# Shaping a minibinder against a TadE-like protein

An arginine projects from a helix of the target, a TadE-like protein, between a hydrophobic helical stretch and an exposed strand edge. A 65-residue minibinder covers this site with two helices and the segment that joins them.

Target sequence: MVLFFLAALQLGFALHVRNMLIENAVEGARYGARADSTPQLGAARTRELITASLTESYARDVSASVVTEGDAQVVRITVRAPLPILGPFGPSQSLTVSGRAYEEAQ

Starting binder: NPPSPREIMKRFTIPALIILIKQLERQEELRAAGEYEPDDPDGGGSEEALKSMSLAVIKAALAAL

In silico complex, binder last:
Amino acid sequence: MVLFFLAALQLGFALHVRNMLIENAVEGARYGARADSTPQLGAARTRELITASLTESYARDVSASVVTEGDAQVVRITVRAPLPILGPFGPSQSLTVSGRAYEEAQ
Amino acid sequence: NPPSPREIMKRFTIPALIILIKQLERQEELRAAGEYEPDDPDGGGSEEALKSMSLAVIKAALAAL
């Protein structure tokens, strides 16, 4: 009874955090992929968005890279953050999510 | 005059399940948009783990109601 309640709350919160990190990573990737921007500015944007929507503790490991997929270059923003579910429910205690956007030519 | 254990379970658990289902729907919307990379299967695996555990909790909780 109580365990179902606690598990549902923990999983709901973990999913909320994960979904928010993804949304913010995608926005940062789009920002960094602009011709007038850099991947590092995209990562900074992601850190701002995470801090505003969640807490700074989820913004401590945000990185940017450029990956080649075929003939295109893709800005990738990767966020590593602690998993808010502790104990037996998770296979690990960290989240890794990435957003991607195709780099603008110019 | 305390509520029964079953009444407590329904009163607190149903809203928590609704929140969990809404977050699963949001995750599926993000996946359908195709703008993020799924977890590396060899890495943390958090997307599949959270989905699997969430479905298991929802199923078990509904069976107990």
């Amino acid at each position: 009874m109580v365990l179902f309640f606690l598990a549902a709350l923990q999983l709901g919160f973990a999913l909320h955090v994960r979904n928010m990190l993804i949304e913010n990573a995608v926005e940062g990737a789009r920002y960094g992929a602009r011709a007038d921007s850099t991947p590092q500015l995209g990562a900074a944007r992601t850190r701002e968005l995470i801090t505003a929507s969640l807490t700074e503790s989820y913004a401590r490991d945000v990185s940017a890279s450029v990956v080649t997929e075929g003939d295109a270059q893709v800005v990738r923003i990767t966020v590593r953050a602690p998993l808010p579910i502790l104990g037996p429910f998770g296979p690990s205690q960290s989240l890794t999510v990435s957003g991607r956007a195709y780099e603008e030519a110019q | 005059n305390p509520p029964s254990p079953r009444e407590i379970m329904k009163r607190f658990t149903i809203p928590a399940l609704i929140i969990l289902i809404k977050q699963l729907e949001r995750q599926e919307e993000l996946r359908a948009a195709g703008e993020y990379e799924p977890d590396d299967p060899d890495g943390g695996g958090s997307e599949e783990a959270l989905k699997s555990m969430s479905l298991a909790v929802i199923k078990a909780a509904l069976a107990a109601l």

Every structure here is predicted, and every statement about binding derives from those predictions, not from measurement. Each step mutates the reference, meaning the best design so far. Residues belong to the binder unless marked as the target's.

## Step 1

Pro38 to Asp and Gly44 to Pro are together predicted to strengthen binding greatly. Pro38 has no steady partner, whereas Asp38 forms a salt bridge with target Arg18, which loses its links to Asp39 and Ser46. In the loop, Gly44 only grazes the target, while Pro44 rests against target Gln93.

Asp39 also gains hydrogen bonds to target Thr96 and Ser98. Removing proline from the short strand may ease pairing with the target's strand, though neither mutation is tested alone. Both are carried forward.

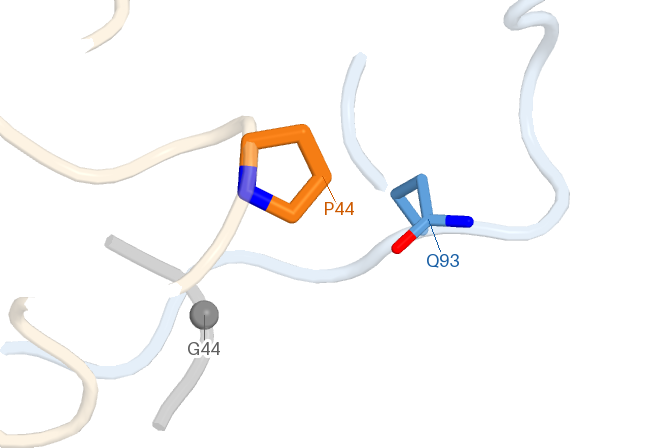
Gly44 to Pro beside target Gln93, with the old binder laid onto the new pose (old side chain gray, new orange, target residues blue). These views use one predicted model apiece and draw its polar contacts as dashes; the description keeps to bonds found in a majority of the models.

## Step 2

Asp40 to Asn with Ser54 to Glu is far inferior by the score. In the reference, loop residue Asp40 brushes target Thr96, and Ser54, in the second helix, lies near target Leu11 and Leu15. The variant cannot be placed reliably, so its contacts are unknown. A charge beside two leucines is one plausible cost. The reference stands.

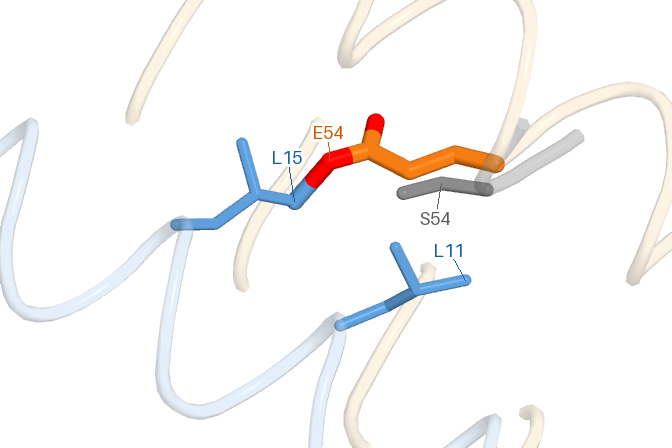
Ser54 to Glu, with target Leu11 and Leu15.

## Step 3

With Gln27 to Asp and Ala60 to Ile, predicted affinity is much lower. Asp27, in the first helix, gains a salt bridge to target Arg18, but Glu47 loses its own, and Arg26 loses a hydrogen bond to target His16. Position 60 meets target Phe4 either way. The new bridge may merely displace an old one, and both new residues suit helices less well. Neither is kept.

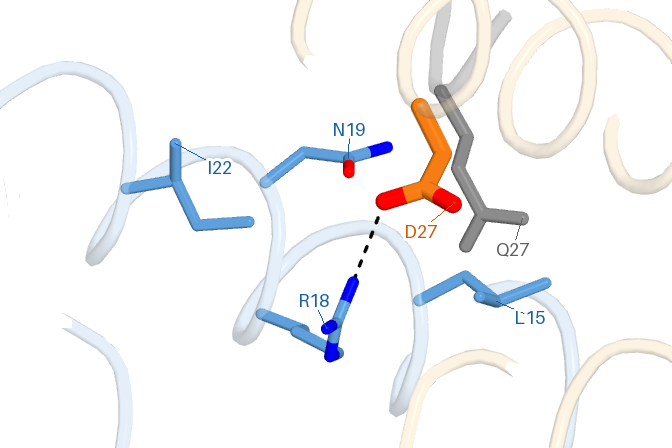
Gln27 to Asp among target Leu15, Arg18, Asn19 and Ile22.

## Step 4

Glu29 to Arg and Asp39 to His yield what is expected to be a stronger binder. His39 gives up a salt bridge with target Arg76, keeps the hydrogen bonds to target Thr96 and Ser98, and extends its packing to target Val97 and Ser98. Helix position 29 makes no steady contact in either form, although nearby Arg26 now reaches target Met20. Either mutation could be responsible, and both join the reference.

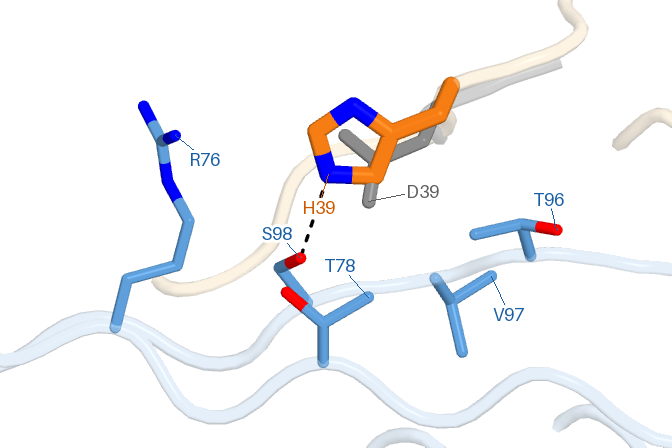
Asp39 to His, with target Arg76, Thr78, Thr96, Val97 and Ser98.

## Step 5

Leu30 to Met is predicted to weaken binding. Both side chains reach from the first helix to target Asn19, Ile22 and Glu23, and Gln27 even gains a hydrogen bond to target Arg18. The contacts do not explain the loss; perhaps flexible methionine costs more to hold still. Leucine stays.

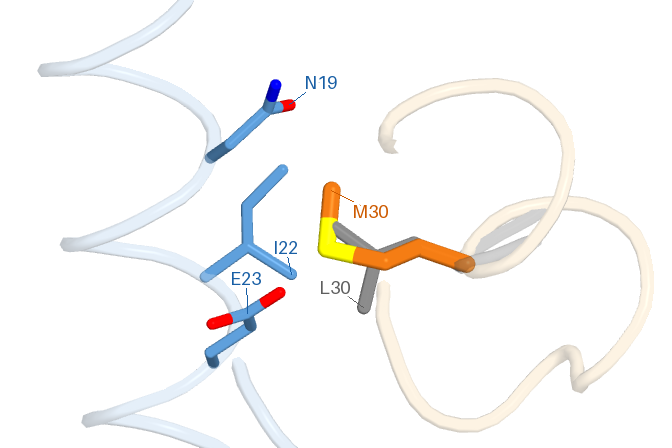
Leu30 to Met against target Asn19, Ile22 and Glu23.

## Step 6

Leu20 to Phe is predicted to diminish binding sharply. Leucine, in the first helix, nestles against target Ala8 and Leu11, whereas the ring lies against target Gly12 and Leu15. Met9, Phe12 and Thr13 each lose a contact near the target's N-terminus, suggesting that the extra bulk shifts the helix. The mutation is dropped.

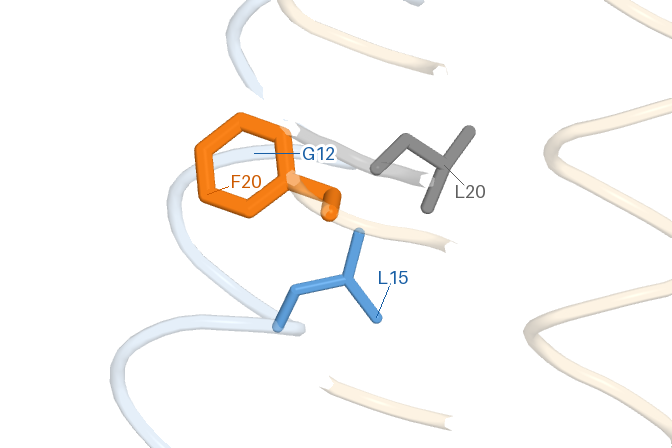
Leu20 to Phe near target Gly12 and Leu15, with the old binder laid onto the new pose.

## Step 7

Phe12 to Leu is superior by the score. This first-helix position touches target Phe5 before and after, so the contacts alone give no reason. Leucine's shape may simply fit better beside that ring. Leu12 enters the reference.

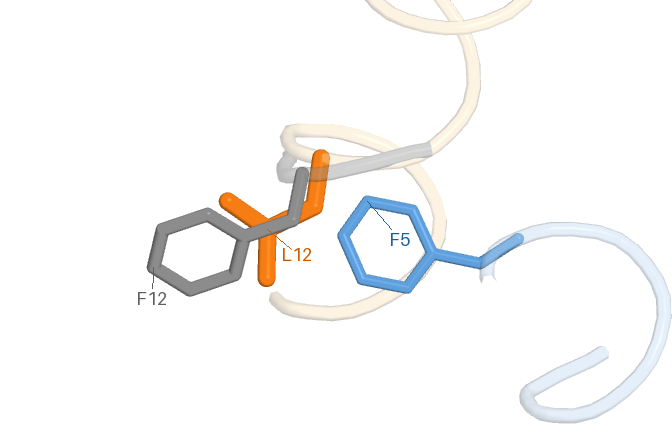
Phe12 to Leu beside target Phe5.

## Step 8

Glu35 to Asn and His39 to Asp leave predicted affinity about the same. Loop residue 35 loses its salt bridge with target Arg30 but still touches target Val26 and bonds to the backbone of target Arg100. Asp39 packs less widely than histidine, yet remains hydrogen-bonded to target Thr96 and Ser98. The preserved backbone pairing may be what matters. The reference is unchanged.

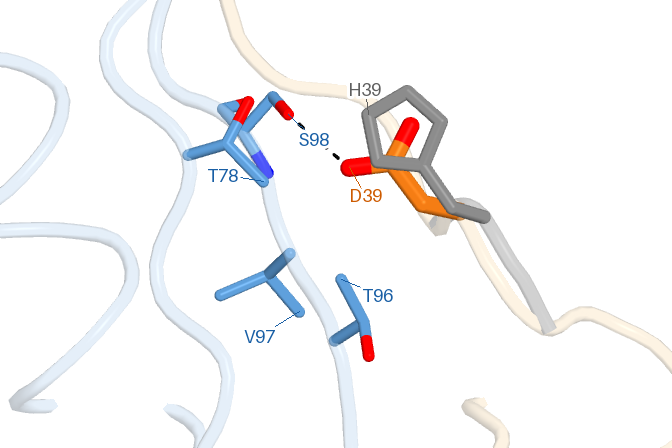
His39 to Asp, with target Thr78, Thr96, Val97 and Ser98.

## Step 9

The variant with Leu12 to Ile and Leu65 to Asp is expected to be a far weaker binder. Position 12 loses target Phe5, and the binder's last residue loses target Met1. Contacts shift along the first helix, where Ala16 also leaves target Phe5. Isoleucine's branching near the backbone, or a charge replacing a hydrophobic contact, could unsettle this end. Both are discarded.

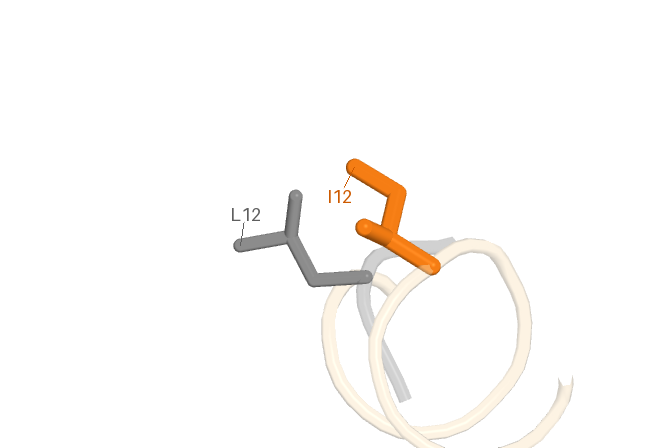
Leu12 to Ile, with the old binder laid onto the new pose and no target residue near enough to draw.

## Step 10

Met9 to Ile with Glu35 to Asp is about level by the score. Ile9, in the first helix, keeps target Met1 and Val2 but no longer reaches target Phe5. The shorter Asp35 preserves all of glutamate's contacts, including the bridge to target Arg30. The pair is tolerated but not adopted.

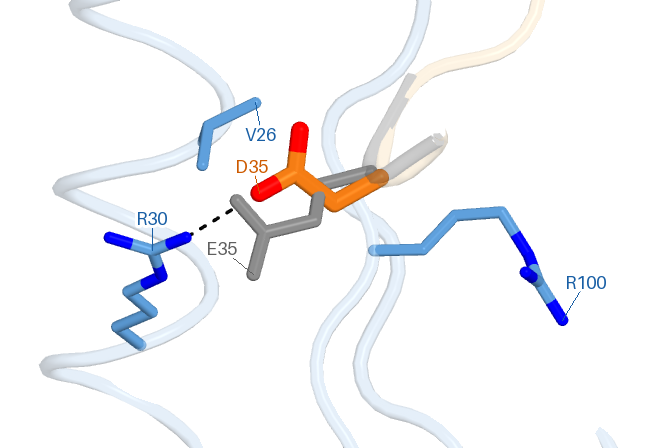
Glu35 to Asp, with target Val26, Arg30 and Arg100.

## Step 11

Predicted affinity is much lower after Glu35 to Ile and Ser46 to Glu. Ile35 cannot bridge to target Arg30. Ser46 only skims target Arg18, whereas Glu46 reaches target Leu95 and the backbone of target Thr96. Meanwhile His39 loses target Val97 and Pro44 loses target Gln93, so the new contacts may come at the expense of the loop's fit. Neither mutation is retained.

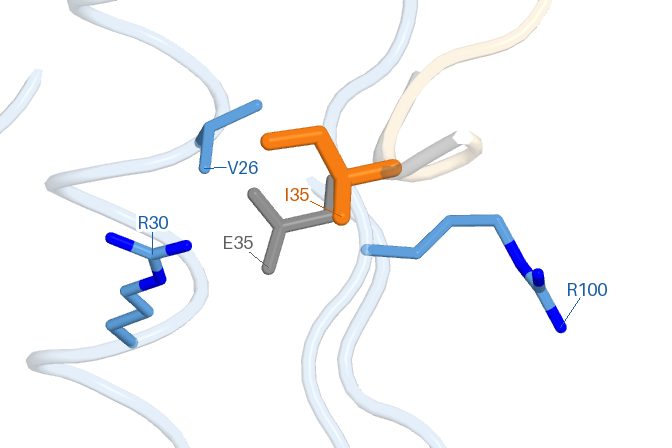
Glu35 to Ile near target Val26, Arg30 and Arg100.

## Step 12

Glu37 to Asp and His39 to Asp are predicted to leave binding much as it is. Strand residue 37 keeps its bridges to target Arg76 and Arg100 while escaping the like charge of target Glu69. Asp39 trades some packing for a bridge to target Arg76. These changes may be small or may cancel, and the reference holds.

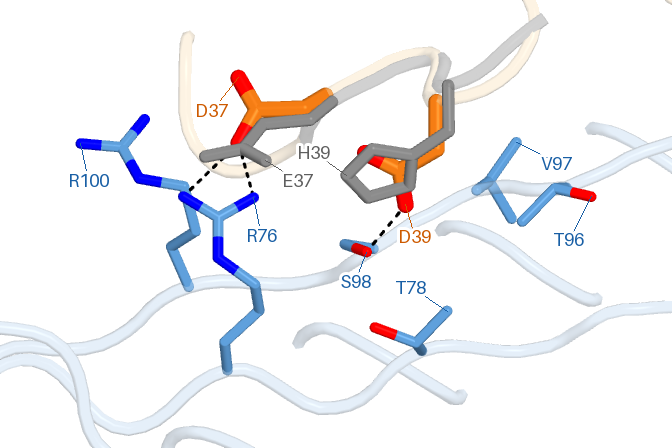
Glu37 to Asp and His39 to Asp, with target Arg76, Thr96, Ser98 and Arg100.

## Step 13

Leu24 to Thr and Ser54 to Glu are predicted to weaken binding greatly. The smaller Thr24, in the first helix, nearly loses target Leu15. Glu54 presses against target Leu11, while Val57 loses that residue and Ala61 loses target Phe4. Polar groups probably suit this hydrophobic face poorly. Glu54 also features in step 2, though again with a companion mutation. The pair is set aside.

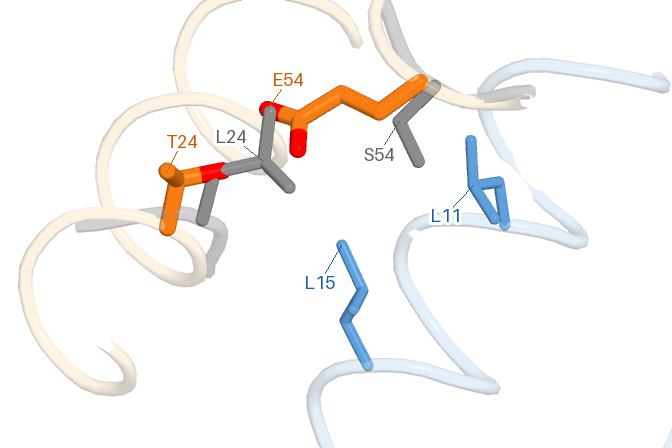
Ser54 to Glu and Leu24 to Thr beside target Leu11 and Leu15.

## Step 14

His39 to Glu with Glu47 to Asp makes little difference to predicted affinity. Glu39 reproduces histidine's contacts along the target strand, and Asp47, in the second helix, keeps the bridge to target Arg18. Similar contacts are consistent with a similar result, and the reference remains.

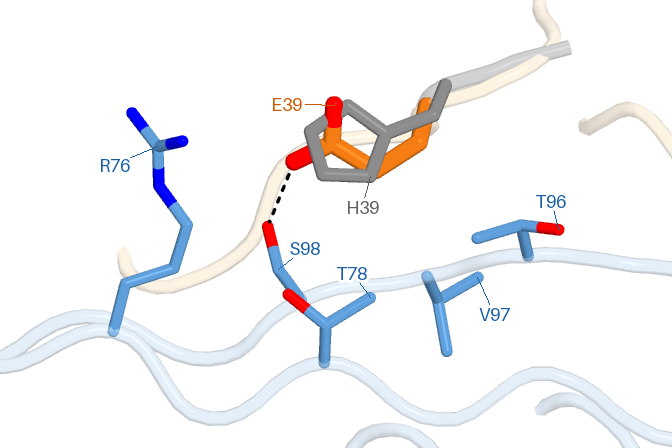
His39 to Glu, with target Arg76, Thr78, Thr96, Val97 and Ser98.

## Step 15

Glu35 to Tyr with Leu50 to Met is inferior by the score. Tyr35 gives up the bridge to target Arg30. Met50, in the second helix, keeps target Leu15 and adds target Ala14 and Ile85, but Glu47 loses its bridge to target Arg18. The added contacts apparently fail to compensate, and neither mutation is kept.

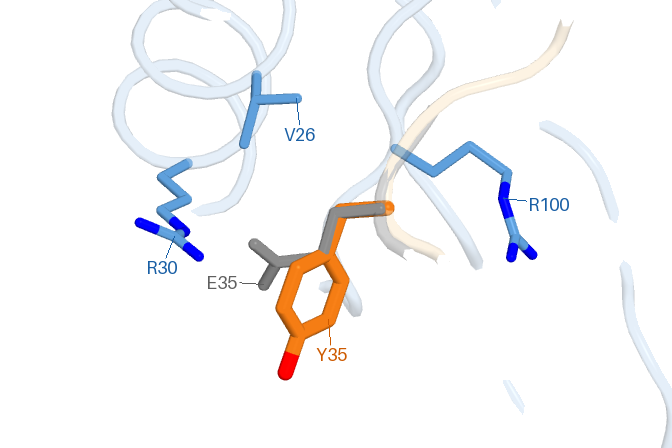
Glu35 to Tyr beside target Val26, Arg30 and Arg100.

## Step 16

Glu35 to His is expected to give a comparable binder. Histidine retains the contact with target Val26 and the backbone bond to target Arg100, but loses the bridge to target Arg30. That bridge therefore seems dispensable, and is unlikely by itself to explain steps 11 and 15. Glu35 stays.

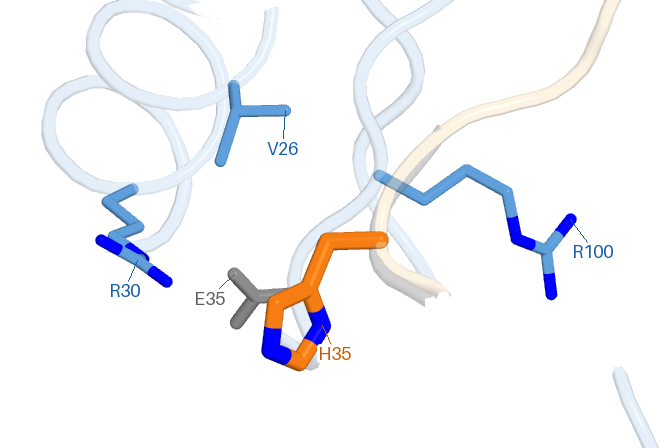
Glu35 to His, with target Val26, Arg30 and Arg100.

## What the target asks of a binder

The best design comes from step 7 and carries Leu12, Arg29, Asp38, His39 and Pro44. It is far superior to the start by the score, and its interface is confidently predicted.

Final binder: NPPSPREIMKRLTIPALIILIKQLERQERLRAAGEYEDHDPDGPGSEEALKSMSLAVIKAALAAL

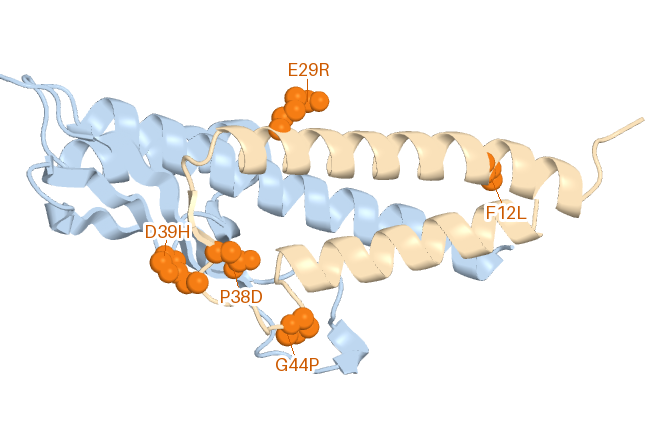
The final complex, with the target pale blue, the binder pale orange and side chains that differ from the start as orange spheres.

The predictions favor hydrophobic side chains of moderate size along the target helix: leucines at 12, 20, 24, 30 and 50, valine at 57, and alanines facing target Phe4. Single mutations support leucine over phenylalanine at 12 and 20, and over methionine at 30.

On the polar side, the favored designs place acids at 38 and 47 around target Arg18, and at 37 against target Arg76 and Arg100. Positions 35, 37 and 39 pair with the target strand through their backbones, with 35 and 39 accepting several polar side chains, while Pro44 rests on target Gln93.

The predictions argue against extra bulk at 20 and, less certainly because the mutations come in pairs, against charge at 54 or 65, threonine at 24, and changes that part Glu47 from target Arg18.